# A nanobody against a Parcubacteria general stress protein

A helical tryptophan was the most distinctive residue of the chosen site on the target, a general stress protein from the Parcubacteria group. The site also included a helix bearing two glutamates and a short asparagine–glycine loop. All structures and outcomes described here were computed, and remain predictions that no experiment has verified.

Target sequence: MSLFKKTTHLSEILEKSENNTVTIFKYSDDCNTSSKLADDIENKIRERKINPVIYMVTVQTEPVLSKKIEEWFQIKHETPQIIQIQNGKVIYTAHHKEIYVEKFLI

Starting nanobody: QVQLQESGGGLVQPGGSLRLSCAASGFTSDIIAYRWYRQAPGEEREFVAFIFTSGGTTNYADSVKGRFTISRDNGKNTLYLQMNSLKPEDTAVYFCVALIRYSDDSWGQGTQVTVSS

Backbone model:
Amino acid sequence: MSLFKKTTHLSEILEKSENNTVTIFKYSDDCNTSSKLADDIENKIRERKINPVIYMVTVQTEPVLSKKIEEWFQIKHETPQIIQIQNGKVIYTAHHKEIYVEKFLI
Amino acid sequence: QVQLQESGGGLVQPGGSLRLSCAASGFTSDIIAYRWYRQAPGEEREFVAFIFTSGGTTNYADSVKGRFTISRDNGKNTLYLQMNSLKPEDTAVYFCVALIRYSDDSWGQGTQVTVSS
């Protein structure tokens, strides 16, 4: 089973956030920093033996969902980008060099 | 399909109150949440308030906390926004939005709120 969930529906992400802390990971196939961040996240999950809820949204394959996330949360699109949600509310966001895995994988 | 109809907008003096309503019709069983947005002329849409249908968990924009209350009429598929202590900067068209499981959002047509002395 993949460590990252996929969906085409923002409603699934928001509904999941009712009972979970949910992480949106905006990813680009053309971006080495996105790939490196994915590796860092996977390594931290295995090291700490945690099971976070993470949705990977790939700009190339899910462009509609990526745009809906930007519009819904009013957070400018970036890749790599982390948007963390609890009960429908953003509790953490970061992009590029501001992303520290230890800050959202607890 | 879900259809939304807002009502309750109008002209009010600063410090006054209004209650907006949003009636949902059609296949409403898949609505998981409602949201109020507002938009003033020449401005981007601004989030106002959000409520989940399951447990009624709410959240609000900082600009309206303590003044606005989002709520639902259980069983009537009606969403409300109680707006107290209104200010001129609250002047906008207010939209209700339904977040629908496995579908695009449904939007109402908007209702005008004008706060002016």
């Amino acid at each position: 089973m993949s460590l990252f969930k996929k969906t085409t529906h923002l409603s699934e992400i928001l509904e999941k956030s009712e009972n979970n802390t949910v992480t949106i990971f905006k990813y680009s196939d053309d971006c080495n920093t996105s790939s490196k961040l994915a590796d860092d996240i996977e390594n931290k999950i295995r090291e700490r033996k945690i099971n976070p809820v993470i949705y990977m949204v790939t700009v190339q394959t899910e462009p509609v969902l990526s745009k809906k996330i930007e519009e819904w949360f009013q957070i400018k699109h970036e890749t790599p980008q982390i948007i963390q949600i609890q009960n429908g509310k953003v509790i953490y966001t970061a992009h590029h060099k501001e992303i520290y895995v230890e800050k959202f994988l607890i | 399909q879900v259809q939304l109809q807002e009502s309750g907008g109008g002209l009010v003096q600063p410090g006054g109150s209004l209650r907006l309503s949003c009636a949902a019709s059609g296949f409403t069983s898949d609505i998981i949440a409602y949201r109020w947005y507002r938009q003033a002329p020449g401005e981007e849409r601004e989030f106002v308030a959000f409520i989940f249908t399951s447990g009624g968990t709410t959240n609000y924009a900082d600009s309206v906390k303590g003044r606005f209350t989002i709520s639902r009429d259980n069983g009537k598929n009606t969403l409300y926004l109680q707006m107290n202590s209104l200010k001129p900067e609250d002047t906008a068209v207010y939209f209700c939005v339904a977040l629908i499981r496995y579908s695009d959002d449904s939007w109402g047509q908007g209702t005008q709120v004008t706060v002016s002395s």

Residues were numbered sequentially along each chain, without an antibody scheme. Initially, the binder's Arg35 (CDR1), Phe50 (CDR2) and Leu99 (CDR3) lay against target Trp72. Its Phe52 (CDR2) spanned the target's helix and loop, while its Arg101 (CDR3) paired with target Glu15. Each candidate applied several swaps to the running best binder.

## 1. S54R/G55N/L99I/Y102T

It seemed from the prediction that S54R/G55N/L99I/Y102T, placed in the starting design, was inconsequential for binding. In CDR2, Arg54 replaced a hydrogen bond to target Glu18 with salt bridges to Glu15 and Glu18, and Asn55 bonded to target Asn87. In CDR3, Ile99 lost target Leu14, and Thr102 gave up the tyrosine's contacts with target His9 and Ser11 almost entirely. Gains and losses may have cancelled, and the starting design was kept.

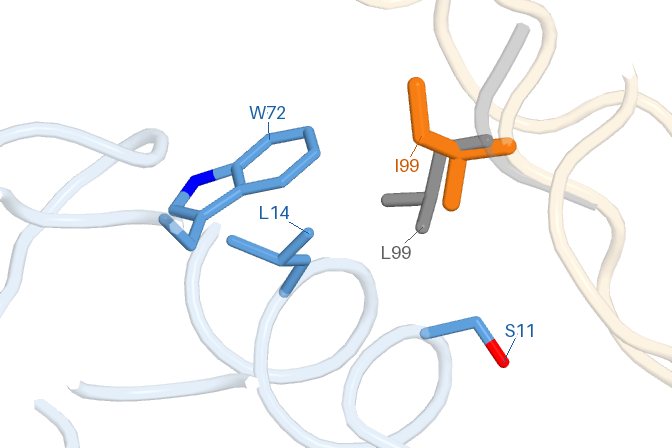
L99I beside target Ser11, Leu14 and Trp72, with the old side chain gray, the new one orange and target residues blue. Each close-up shows one of several predicted models, with close polar atoms joined by dashes; only those that persist from model to model count as bonds in the text.

## 2. F52L/G55N/Y102W/S103R

With F52L/G55N/Y102W/S103R in place, predicted binding fell. The binder's Phe52 had covered target Leu14, Glu18, Asn87 and Gly88, whereas the smaller leucine reached only Asn87. Asn55 again bonded to target Asn87, Trp102 added contact with target Glu12, and Arg103 only grazed target His9 and the like-charged Lys68. Losing the broad aromatic ring plausibly outweighed the additions.

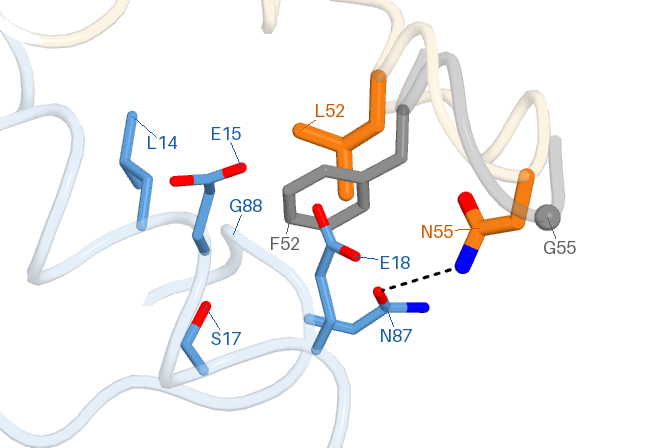
F52L and G55N near target Leu14, Glu18, Asn87 and Gly88.

## 3. S54F/R101Y/Y102N/S103T

Applied to this binder, S54F/R101Y/Y102N/S103T was predicted to be highly detrimental to binding. No reliable complex emerged, so the new contacts were unknown. The swaps removed the serine that bonded to target Glu18, the arginine that paired with target Glu15 and the tyrosine against target His9. Uncharged rings may have been poor partners for the acidic helix.

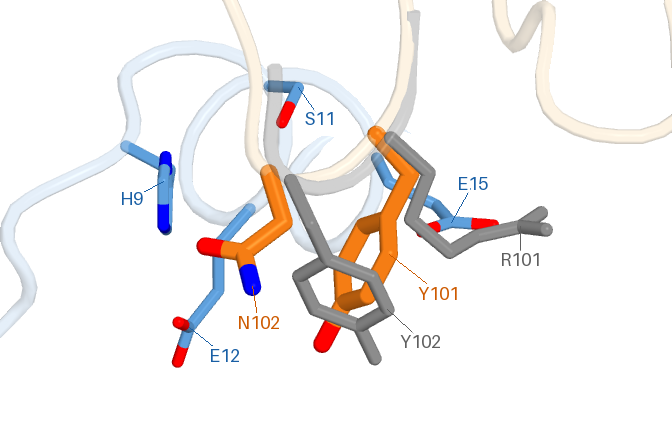
Y102N and R101Y laid onto the earlier design's pose, near target His9, Ser11 and Glu15.

## 4. R35Y/F52V/S103G/D105S

Carrying R35Y/F52V/S103G/D105S, the binder was expected to bind far worse than the running best, and could not be placed with confidence. Its Arg35 had rested on target Trp72 and bonded to that residue's backbone, and valine offered much less surface than Phe52. These losses were likelier causes than the swaps at 103 and 105, which had scarcely met the target.

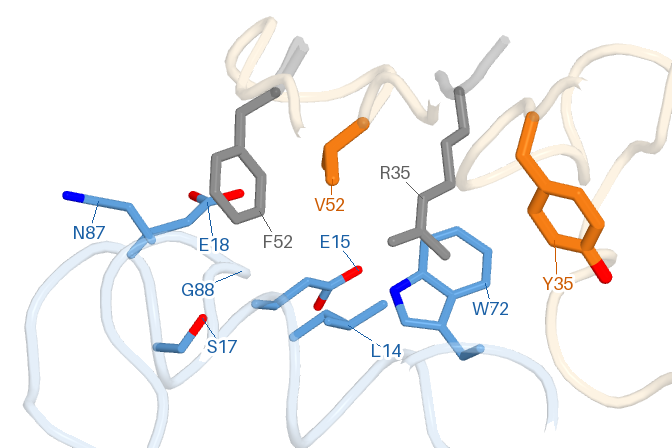
F52V and R35Y with target Leu14, Glu18, Trp72 and Asn87.

## 5. F52L/S54R/R101K/D104G

F52L/S54R/R101K/D104G yielded a binder predicted to grip the target far less firmly, again without a dependable pose. Lysine preserved the charge facing target Glu15, but lacked arginine's flat, multiply hydrogen-bonding tip. That change and the smaller side chain at binder position 52 may have weakened two footholds at once.

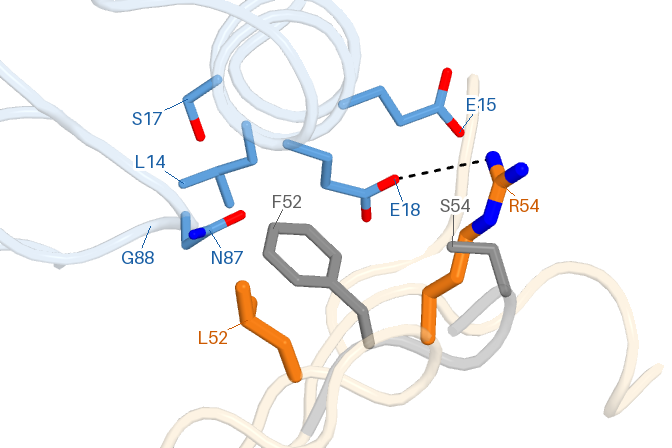
F52L and S54R with target Leu14, Glu15, Glu18 and Asn87.

## 6. S54R/S103D

Our model suggested that S54R/S103D enhanced recognition of the target, and this candidate became the running best. Arg54 turned the hydrogen bond to target Glu18 into a salt bridge. In CDR3, Ser103 had only brushed target His9. Asp103 nestled against the target's His9, Leu10 and Lys68, bonded to the backbone of Leu10 and Ser11 and to the Ser11 side chain, and formed a salt bridge with Lys68.

A short carboxylate suits the start of a helix, where backbone amides lack partners. This network probably mattered most, although neither swap was tested alone.

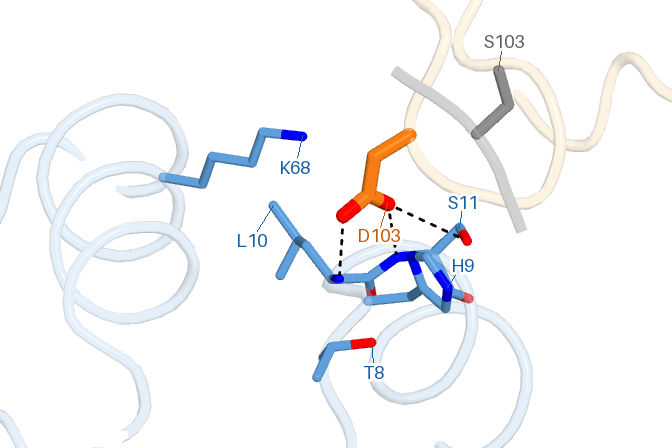
S103D among target His9, Leu10, Ser11 and Lys68.

## 7. I32V/F52L

It seemed that I32V/F52L, placed in the running best, was unfavorable to predicted binding. Val32 in CDR1 retained the isoleucine's contacts with target Ser11 and Glu15, but Leu52 again lost target Leu14, Glu18 and Gly88. Neighboring binder Gly55 also lost its backbone bond to target Glu18. The contacts therefore pointed toward the missing phenylalanine.

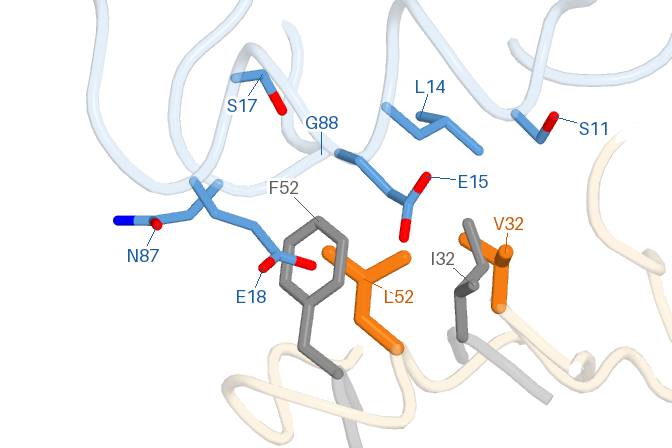
F52L and I32V near target Ser11, Leu14, Glu15, Glu18 and Asn87.

## 8. A33V/G55S/I100A/D104I

With A33V/G55S/I100A/D104I in place, predicted binding rose, and all four swaps were carried forward. Ser55 kept the glycine's backbone bond to target Glu18 and added another through its hydroxyl. Val33 in CDR1 came within light contact of target Trp72, although binder Arg35 lost its backbone bond there. In CDR3, Ala100 remained marginal and Ile104 made no steady contact. The added hydrogen bond was a plausible contributor, but no swap could be singled out.

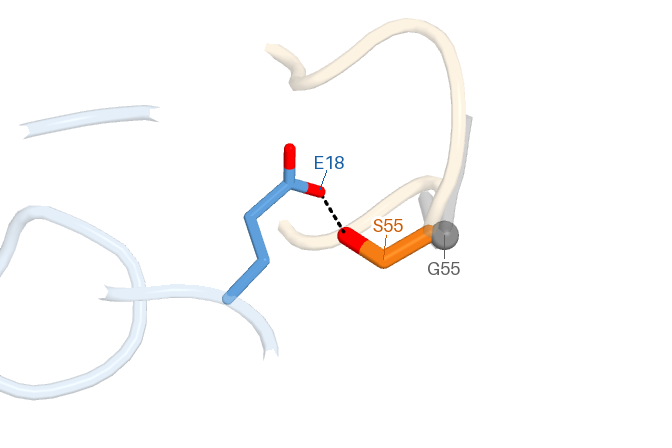
G55S beside target Glu18.

## 9. R54G/S55T/L99V/Y102A

Applied to this binder, R54G/S55T/L99V/Y102A was predicted to be detrimental to binding. Thr55 preserved both bonds to target Glu18, but Val99 no longer reached target Ser11, and Ala102 lost target His9. Gly54 removed a positive charge near the target's glutamates, although the arginine had been only loosely engaged in the running best. Several small losses may have accumulated.

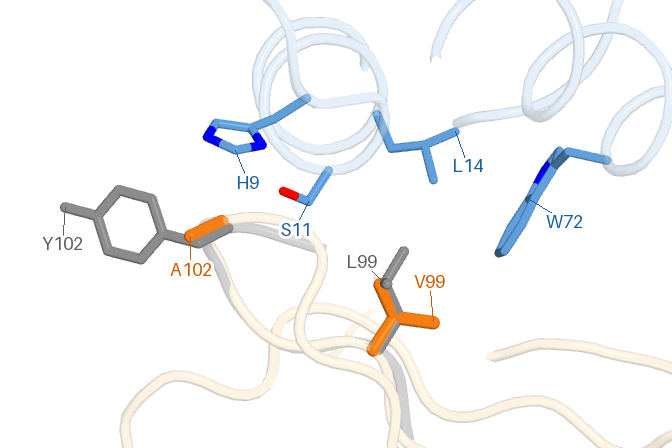
L99V and Y102A with target His9, Ser11, Leu14 and Trp72.

## 10. F50Q/N59E

Carrying F50Q/N59E, the binder was expected to bind much like the running best, which was retained. In CDR2, Gln50 traded packing against target Gly88 for a bond to the backbone of target Asn87, and Glu59 gained a salt bridge with target Lys89. Meanwhile, binder Asp103 lost its salt bridge with target Lys68, so the changes may have offset one another.

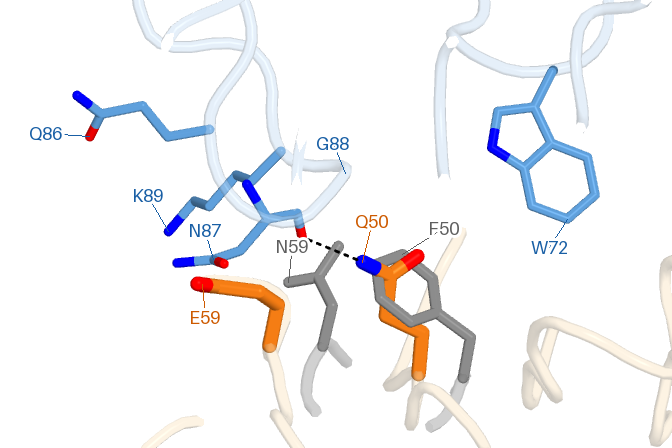
F50Q and N59E near target Asn87, Gly88 and Lys89.

## 11. F50D/F52G/T57I/D103W

F50D/F52G/T57I/D103W yielded a binder predicted to grip the target far less firmly, with no trustworthy pose. Both CDR2 phenylalanines that covered the target's loop were gone. Tryptophan also could not reproduce the charge pairing of binder Asp103 with target Lys68. With so much removed, the cause could not be narrowed further.

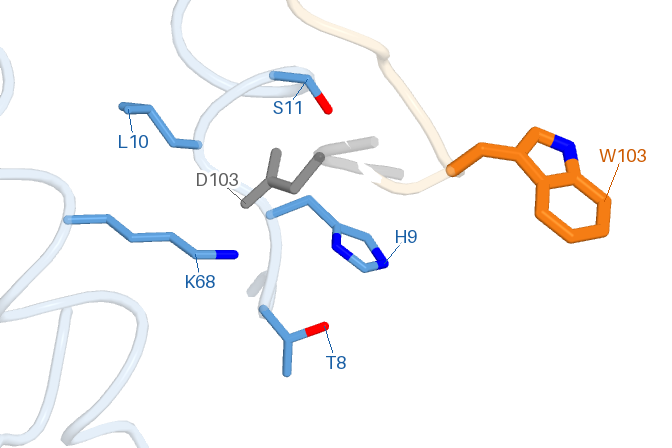
D103W laid onto the earlier design's pose, near target His9, Leu10, Ser11 and Lys68.

## 12. I32V/S55N/T57A/Y102G

Our model suggested that I32V/S55N/T57A/Y102G enhanced recognition of the target, and this candidate became the running best. Asn55 bonded to the backbone of target Glu18, lay against that residue and reached target Asn87. Its amide thus linked helix and loop, which serine had not done.

Val32 and Ala57 kept their predecessors' contacts with target Glu15 and Asn87, respectively. Gly102 lost target His9 but retained the backbone bond to target Ser11, suggesting that the tyrosine ring was dispensable. Asn55 had appeared earlier without an overall gain, so any benefit probably depended on its neighbors.

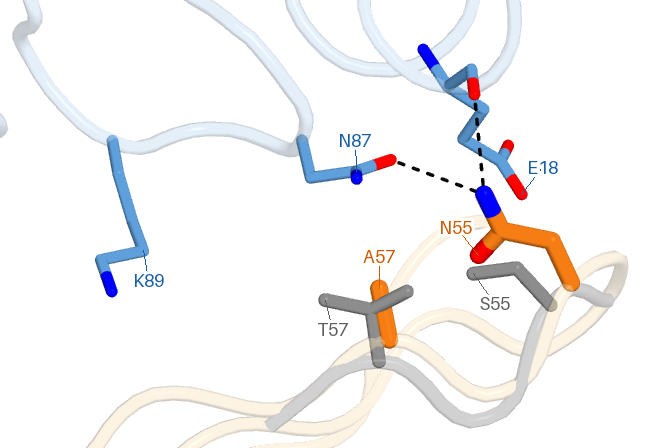
S55N and T57A near target Glu18, Asn87 and Lys89.

## 13. F52L/A100L/R101K/G102Y

It seemed that F52L/A100L/R101K/G102Y, placed in the running best, was unfavorable to predicted binding. Leu52 lost target Leu14 and Gly88, and Lys101 merely skimmed target Glu15 where arginine had formed a salt bridge. Leu100 stayed peripheral. Tyr102 recovered contact with target His9, apparently without compensating for the losses.

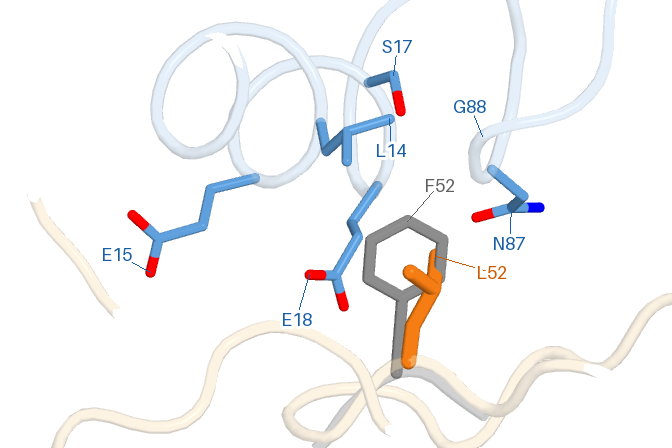
F52L among target Leu14, Glu18, Asn87 and Gly88.

## 14. N55S/A57S/A100L/R101K

With N55S/A57S/A100L/R101K in place, predicted binding fell. Ser55 still bonded to target Glu18 but could not reach Asn87, while the contacts at binder positions 57 and 100 were unchanged. Lys101 again failed to pair with target Glu15, and binder Asp103 lost its salt bridge with target Lys68. The decline came with Phe52 intact, suggesting that these polar contacts also mattered.

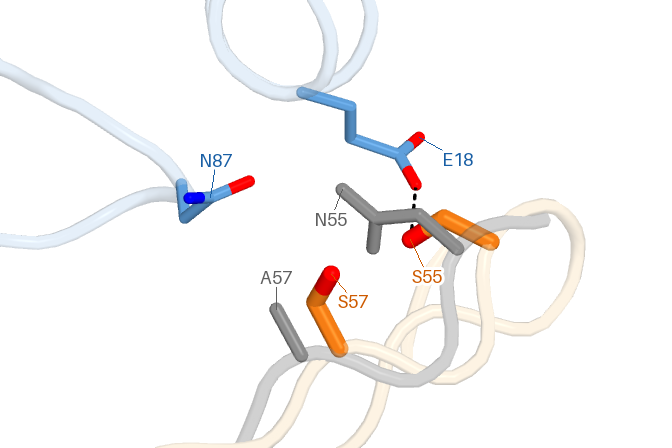
N55S and A57S beside target Glu18 and Asn87.

## 15. V32E/R35L/R54N/N59D

Applied to this binder, V32E/R35L/R54N/N59D was predicted to be severely detrimental to binding, and no credible complex was obtained. Glu32 put an acid where valine had touched target Glu15, while Asn54 removed an arginine that had paired with the same glutamate. Charge repulsion was one possible cause, as was removing binder Arg35 from target Trp72.

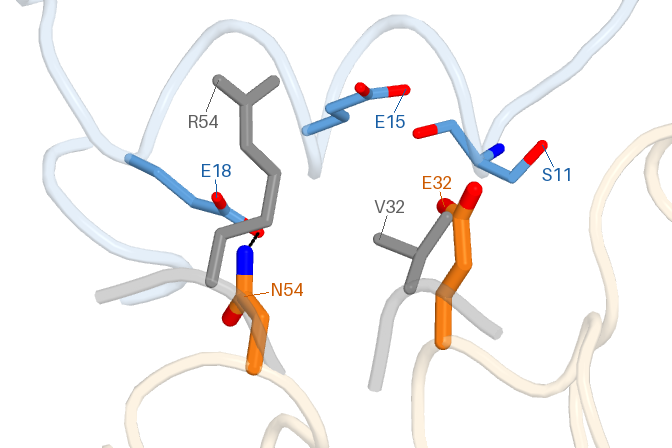
V32E and R54N with target Ser11, Glu15 and Glu18.

## 16. R54M/D103F

Carrying R54M/D103F, the binder was expected to bind far worse than the running best, and its placement was uncertain. Hydrophobic side chains replaced the charged partners of target Glu15 and Lys68. Phenylalanine also lacked the oxygens with which binder Asp103 had capped the target's helix, so polar complementarity seemed more useful here than bulk.

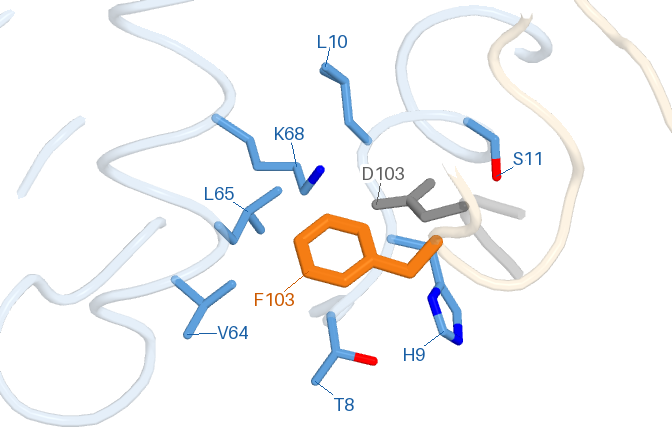
D103F with target His9, Leu10, Ser11 and Lys68.

## 17. R35N/F50L/L99A/R101Y

R35N/F50L/L99A/R101Y yielded a binder predicted to grip the target much less firmly. Asn35 and Ala99 still touched target Trp72, but Leu50 did not, and Ala99 lost target Ser11. Tyr101 offered target Glu15 a hydrogen bond in place of a salt bridge, and binder Asn55 let go of target Glu18. Shrinking three side chains around the tryptophan may have loosened the whole interface.

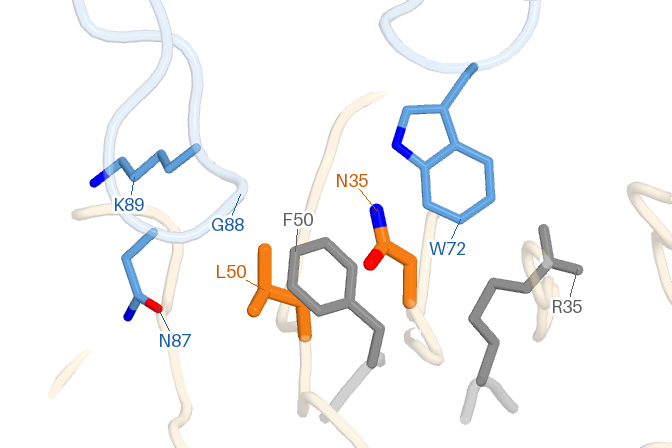
F50L and R35N near target Trp72, Asn87 and Gly88.

## 18. F50I/F52N/R54H/G102K

Our model suggested that F50I/F52N/R54H/G102K greatly hindered recognition of the target. Ile50 lost target Trp72, and polar Asn52 touched only target Glu18. His54 bonded to that glutamate but gave up the salt bridge with target Glu15. Lys102 met target His9 while losing the backbone bond to Ser11. These scattered contacts apparently could not replace the two aromatic rings.

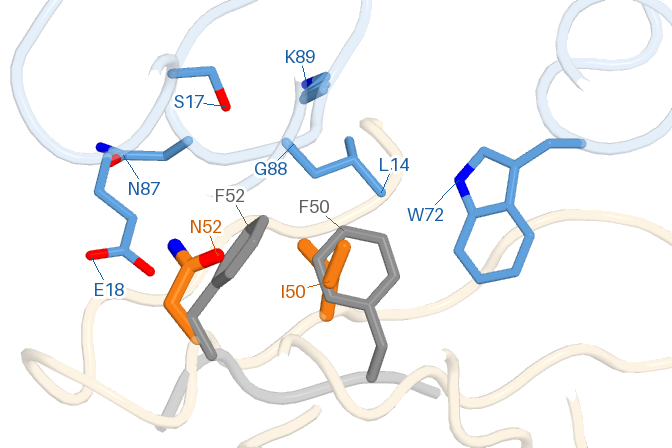
F52N and F50I near target Leu14, Glu18, Trp72 and Gly88.

## 19. F52L/N55S/A100L/R101K

It seemed that F52L/N55S/A100L/R101K, placed in the running best, was unfavorable to predicted binding. Leu52 lost target Leu14 and Gly88, Ser55 lost target Asn87, and Lys101 lost the salt bridge with target Glu15. Leu100 added no firm contact. These losses repeated those seen in candidates 13 and 14.

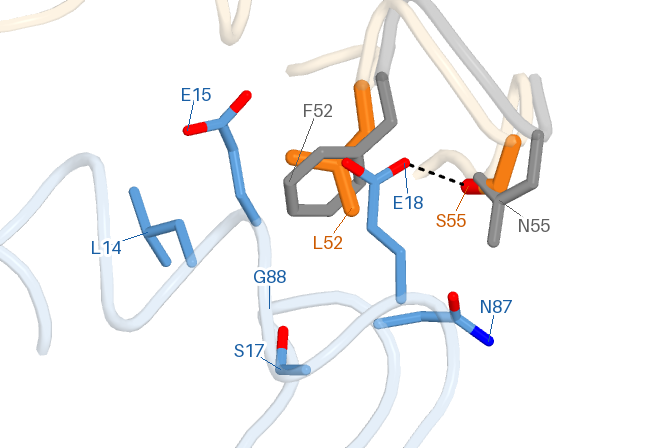
F52L and N55S near target Leu14, Glu18, Asn87 and Gly88.

## What the target favored

Candidate 12 was the best overall, with a confidently modelled interface and predicted binding far better than at the start. It carried I32V/A33V/S54R/G55N/T57A/I100A/Y102G/S103D/D104I.

Final nanobody: QVQLQESGGGLVQPGGSLRLSCAASGFTSDIVVYRWYRQAPGEEREFVAFIFTRNGATNYADSVKGRFTISRDNGKNTLYLQMNSLKPEDTAVYFCVALARGDIDSWGQGTQVTVSS

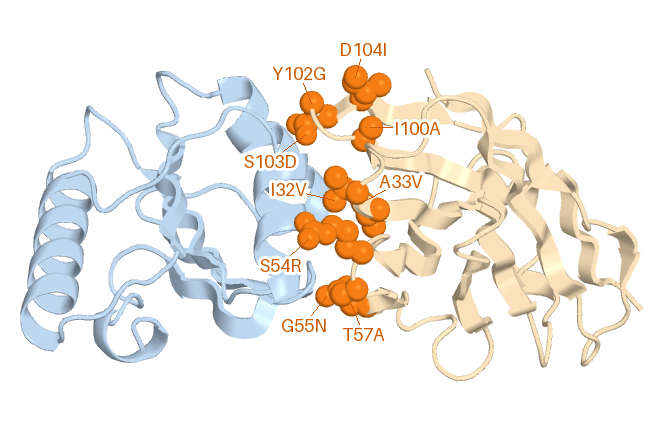
The final complex, with the target pale blue, the binder pale orange and side chains that differ from the start as orange spheres.

The predictions favored a binder with phenylalanine at 52, spanning target Leu14, Glu18, Asn87 and Gly88, and aspartate at 103, capping the target's helix beside Lys68. The target's acidic face suited arginines at binder positions 54 and 101, and asparagine at 55 linked target Glu18 to Asn87. Target Trp72 was covered by the binder's Val33, Arg35, Phe50 and Leu99, although glutamine at 50 was tolerated alongside N59E. Binder positions 32, 57 and 102 could be small.

Because the swaps always came in groups, each preference remained an inference. Nevertheless, every candidate that replaced the binder's Arg35, Phe52, Arg101 or Asp103 was predicted to bind worse. The predictions particularly disfavored smaller side chains at 52, lysine or tyrosine at 101, aromatic bulk at 103 and, more tentatively, an acid facing target Glu15.